# Editing a minibinder against a probable molybdenum cofactor guanylyltransferase

The target was a probable molybdenum cofactor guanylyltransferase from Flavobacteriaceae.

Target sequence: MSFASNITAYILCGGASKRMQEEKGLVLYKGQPFVKHVIDAVRPITSNIYLVTFNEAYRQFGLELLPDFYSNKGPVGGIYTALKHSSTANNLILSCDIPEVSTKVVSKYIIANLSEADVTYVSNGTDNFPLIAAYSKTCLPIFEKALAQDNLKLRSAIEQLNCNRIIVEEEDQLALRNINTKEELQTLINETRDTLGN

Starting binder sequence: QAFADVEYEFERRGRNVPRHIFYRRDRDRFHIVIYGDRRDREYLLVVFDEETGEGLPIDDFALRVDDDRDGIDFFVFDRRRRLVFRVRVR

All structures and binding changes described here were computational predictions, not observations.

## V to M at position 33, G to W at position 55

Binder V33, on strand 3, packed against target S107, I111 and A112, while loop residue G55 hydrogen-bonded through its backbone to target T103. Once methionine and tryptophan replaced them, the predicted interaction was severely undermined. No reliable pose emerged, perhaps because one or both larger side chains crowded the interface. The starting design remained the parent sequence.

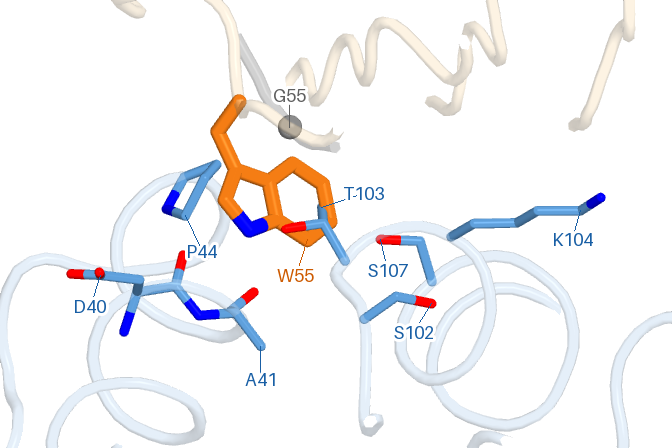
G to W at position 55 on the parent's pose, with the old side chain gray, the new one orange and target residues, including P44 and T103, blue. Only one of the repeated predictions is pictured each time, with dashes for its possible hydrogen bonds; some don't hold up in repeat predictions, and the text doesn't count them.

## R to D at position 15, L to I at position 56

In the binder's loops, R15 had no steady contact and L56 grazed target P44. The pair was predicted to be unfavorable and was dropped. D15 remained free and I56 still grazed P44, but the pose shifted, adding hydrogen bonds to target F3, N6 and R43. These gains did not explain the decline.

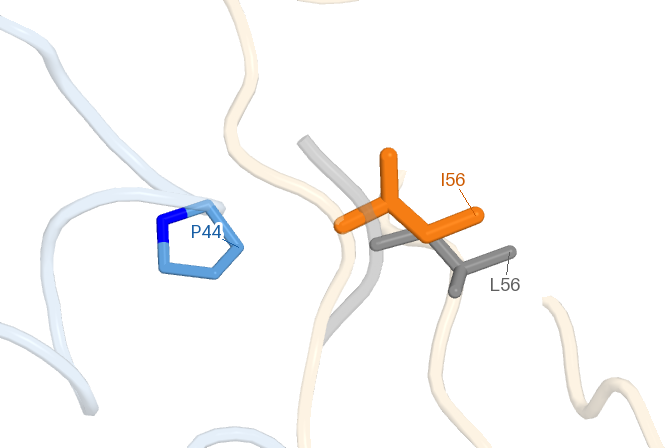
L to I at position 56, beside target P44.

## R to M at position 13, F to I at position 48

Binder loop residue R13 brushed target N113, L114 and S115; F48, on strand 4, lay against target T103, K104 and S107. Predicted affinity was greatly compromised, and the edits were discarded. The variant had no dependable pose, possibly because isoleucine could not replace the ring's broad packing surface.

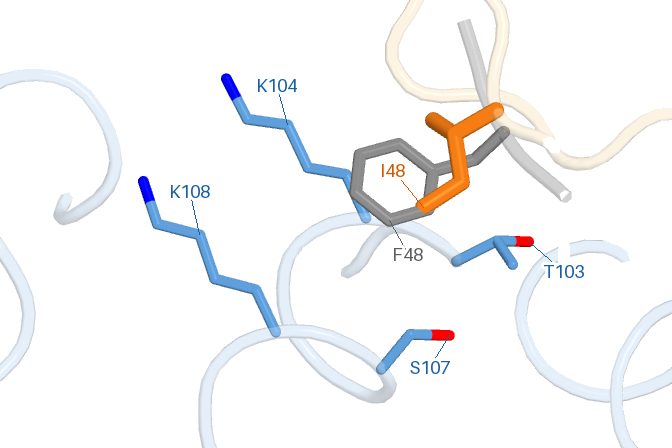
F to I at position 48, with target T103, K104, S107 and K108.

## R to E at position 15, I to E at position 58

Glutamate replaced two binder loop residues: R15, which lacked a steady partner, and I58, which packed against target P44. Computed affinity turned out far lower, so the parent sequence stood. No pose was convincing. A carboxylate may have suited the nonpolar proline poorly, though neither edit was tested alone.

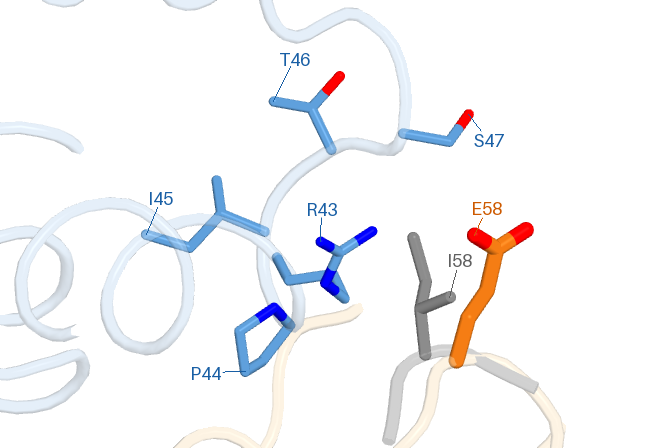
I to E at position 58 on the parent's pose, with target R43 through S47.

## H to F at position 20, G to A at position 55

Binder H20, on strand 2, rested on target A112, and G55 bonded to target T103. With phenylalanine and alanine there, binding would probably have been badly compromised, and neither was kept. The binder could not be placed reliably. Together with the tryptophan trial, this suggested that position 55 needed glycine's small size or backbone freedom.

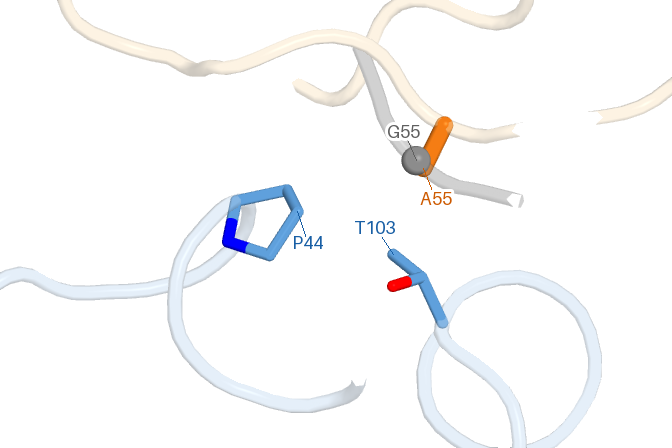
G to A at position 55, with target P44 and T103.

## V to F at position 33, G to Y at position 53

Binder V33 sat against the target helix bearing S107 and I111, and loop residue G53 made backbone-to-backbone hydrogen bonds with target T103 and K104. Applied to the parent sequence, the aromatic replacements strongly disfavored modelled binding and were rejected. No trustworthy pose remained; either ring might have prevented close approach.

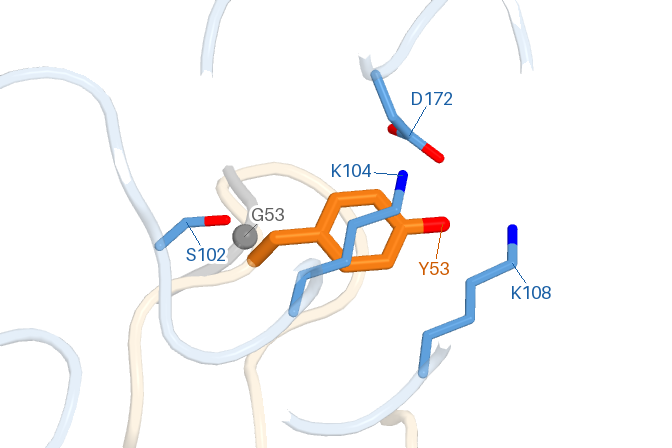
G to Y at position 53 on the parent's pose, with target S102, K104, K108 and D172.

## Y to L at position 35, V to F at position 46

Binder Y35, on strand 3, hydrogen-bonded to target N90 and packed against I111 and L114. Binder V46, on strand 4, contacted target I45 and S107. Once both were edited, the predicted interaction was greatly weakened, and the parent sequence stayed. The pose was uncertain; a lost hydrogen bond or crowding by phenylalanine could have been responsible.

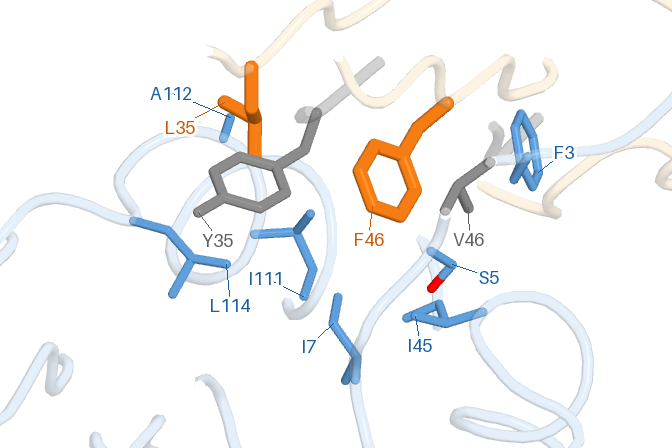
Y to L at position 35 and V to F at position 46, with target residues including I45, I111 and L114.

## Y to Q at position 35, E to D at position 50

Binder Y35 contacted target N90, I111 and L114. Binder loop residue E50 held target K104 by a backbone hydrogen bond and a salt bridge, but lay near target E171. The pair was predicted to be favorable and entered the parent sequence.

Q35 kept the packing on target I111 and L114 and hydrogen-bonded to the I111 backbone. D50 preserved both links to K104 without approaching E171, so its shorter side chain plausibly eased charge repulsion. Binder I58 also gained packing on target T46. Either edit could have supplied the benefit.

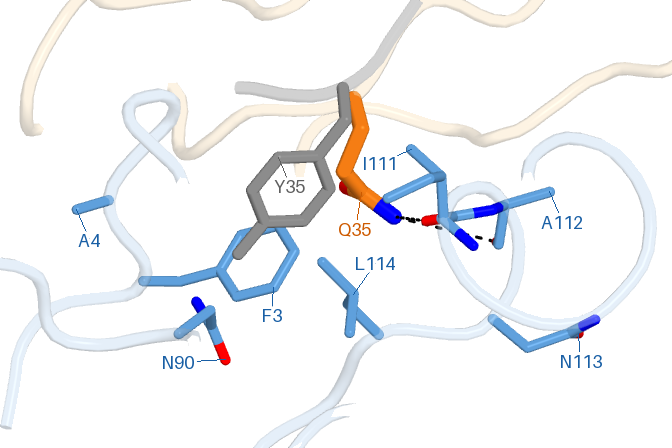
Y to Q at position 35, with target residues including N90, I111 and L114.

## F to L at position 48, I to L at position 58

Binder F48 now packed against target K104 and S107, and I58 against target P44, I45 and T46. With two leucines, predicted affinity was compromised, and neither was retained. L58 kept its partners, but L48 traded S107 for target T103. The pose shifted and binder V33 lost target S107 and I111, suggesting a poorer seat on the helix.

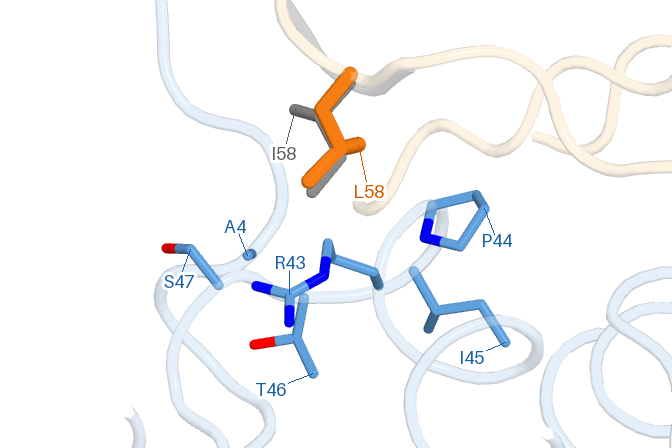
I to L at position 58, with target A4 and R43 through S47.

## D to R at position 40, I to R at position 58

Binder loop residue D40 hydrogen-bonded to target S2, while I58 covered target P44, I45 and T46. Computed affinity turned out higher, and both arginines joined the parent sequence.

R40 had no steady contact. R58 kept the same partners, presumably through arginine's hydrocarbon stem, which can pack while its charged tip stays solvated. Binder H31 gained target K108 and F48 regained target T103, although V33 lost target I111. The added packing may have helped, but neither arginine could be credited separately.

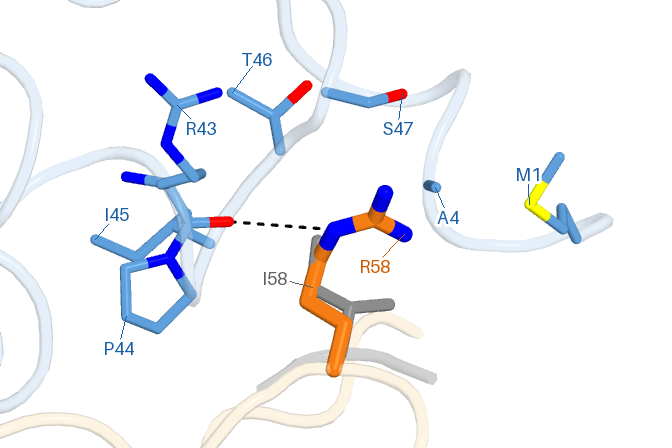
I to R at position 58, with target M1, A4 and R43 through S47.

## N to L at position 16, H to Q at position 20

Binder loop residue N16 had no steady partner, and H20 now only skimmed target K108 and A112. With these edits, binding would probably have been compromised, so they were dropped. L16 remained free and Q20 brushed only K108. Binder R19 lost target A112 and H31 lost target K108, which may have accounted for the decline.

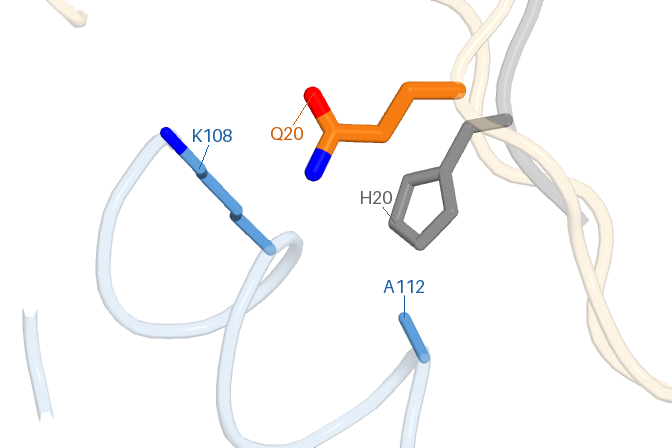
H to Q at position 20, with target K108 and A112.

## H to Q at position 20, R to L at position 58

Binder H20 grazed target K108 and A112, and R58 lay on target P44, I45 and T46. Applied to the parent sequence, the edits strongly disfavored predicted binding and were discarded. Q20 packed against K108 and A112 and bonded to the K108 backbone, L58 kept its partners, and binder F48 lost target T103. These contacts hardly explained so large a loss.

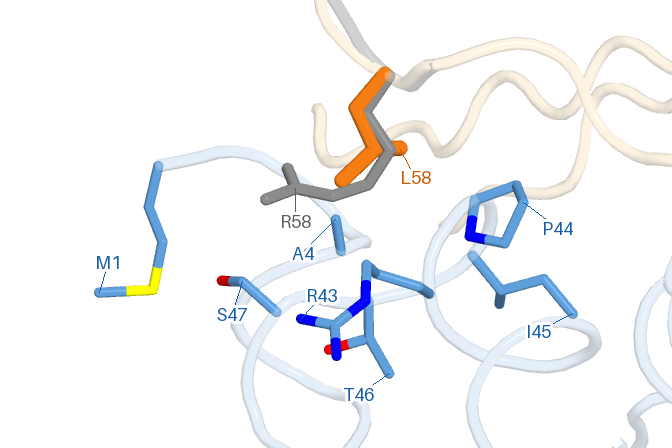
R to L at position 58, with target M1, A4 and R43 through S47.

## E to R at position 11, N to L at position 16

Neither binder loop residue, E11 or N16, touched the target steadily. Once both were replaced, the modelled interaction was undermined, and the parent sequence stood. R11 and L16 likewise lacked steady partners. Binder R15 gained a salt bridge with target E116, but H31 lost target K108, perhaps the more valuable contact.

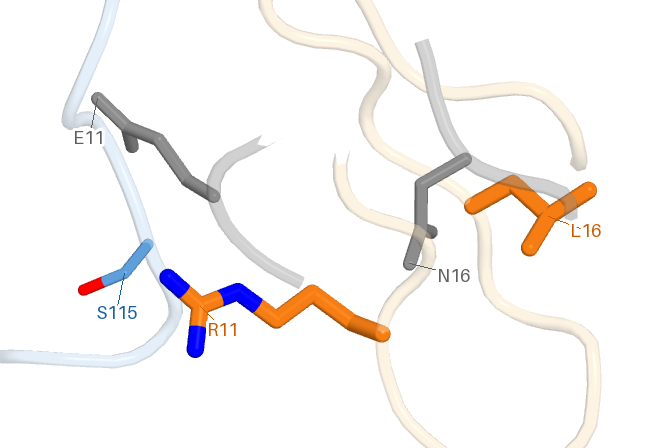
E to R at position 11 and N to L at position 16, with the parent laid onto the new pose near target S115.

## P to S at position 18, H to Q at position 20

Binder loop residue P18 had no stable contact, and H20 lightly touched target K108 and A112. The pair was computed to be unfavorable and was set aside. S18 bonded to the A112 backbone, Q20 packed against A112, and binder E42 bonded to target N6, but binder R19 lost A112. Removing proline may have loosened the loop.

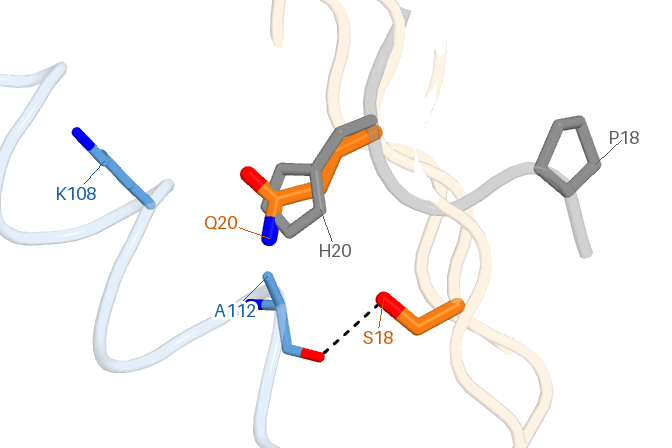
P to S at position 18 and H to Q at position 20, with target K108 and A112.

## N to L at position 16, L to F at position 56

Binder N16 lacked a steady partner, and L56 grazed target P44. Predicted affinity was compromised, and the edits were dropped. L16 remained free and F56 still only grazed P44. Binder R15 formed a salt bridge with target E116, and H20 replaced H31 against target K108. Every variant carrying L16 lost that H31 contact, suggesting an indirect cost of leucine there.

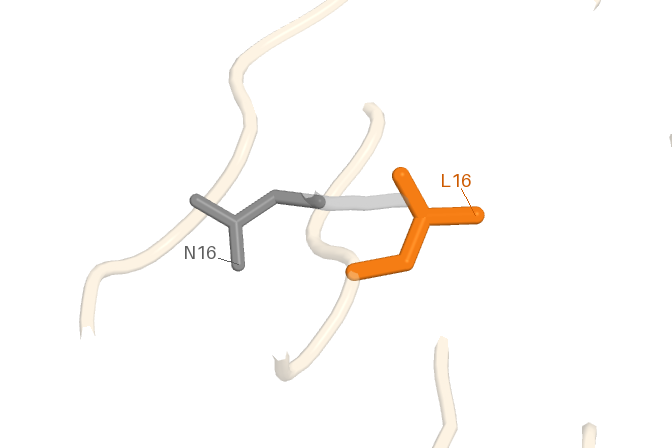
N to L at position 16, with no target residue close enough to draw.

## R to L at position 19, H to T at position 20

On binder strand 2, R19 packed against target A112, and H20 brushed target K108 and A112. Computed affinity turned out lower, leaving the parent sequence unchanged. L19 had no steady contact and T20 merely grazed A112. Binder N16 bonded to the backbone of target L114, but H31 lost target K108 and F48 lost target T103, so reduced packing was a plausible cause.

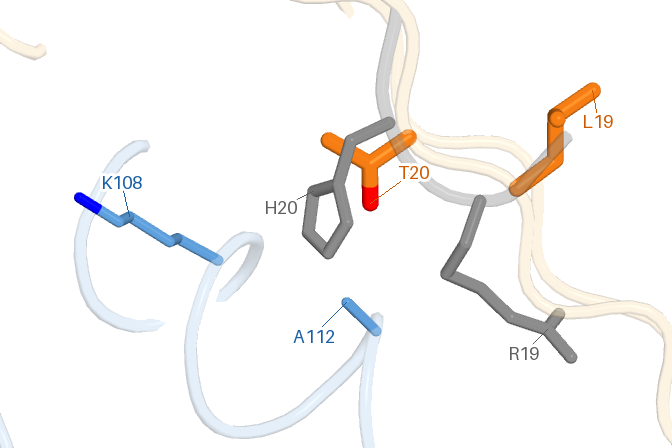
R to L at position 19 and H to T at position 20, with target K108 and A112.

## The resulting design

The best design carried Q35, R40, D50 and R58. It had a confidently modelled interface and was predicted to bind far better than the starting design.

Final sequence: QAFADVEYEFERRGRNVPRHIFYRRDRDRFHIVIQGDRRRREYLLVVFDDETGEGLPRDDFALRVDDDRDGIDFFVFDRRRRLVFRVRVR

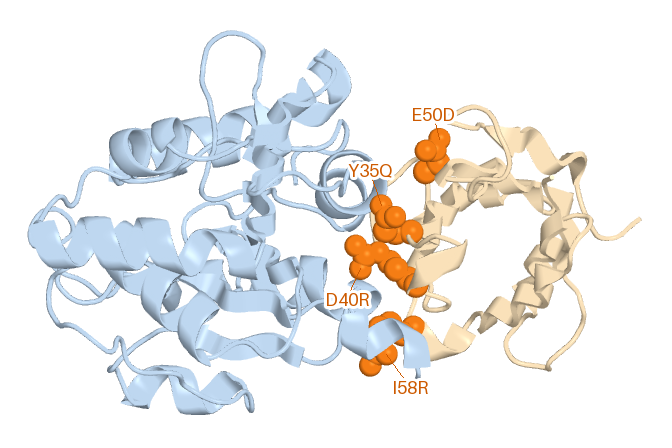
The final complex, with the target pale blue, the binder pale orange and side chains differing from the start as orange spheres.

Because edits came in pairs, preferences at single positions remained inferences. Against target I45 and the helix from T103 to N113, the predictions favored binder strands with compact valines at 33 and 46, an aromatic ring at 48, and a glutamine at 35 that both packed and hydrogen-bonded. Binder R19, H31 and L44 extended this packing. In the binder's loops, they favored a short acid at 50 facing target K104, glycines at 53 and 55 for backbone hydrogen bonds, and arginine at 58 over target P44 through T46.

The predictions argued against added bulk at binder positions 33, 46, 53 and 55, smaller aliphatic side chains at 48, glutamate or leucine at 58, leucine at 16, and replacement of H20.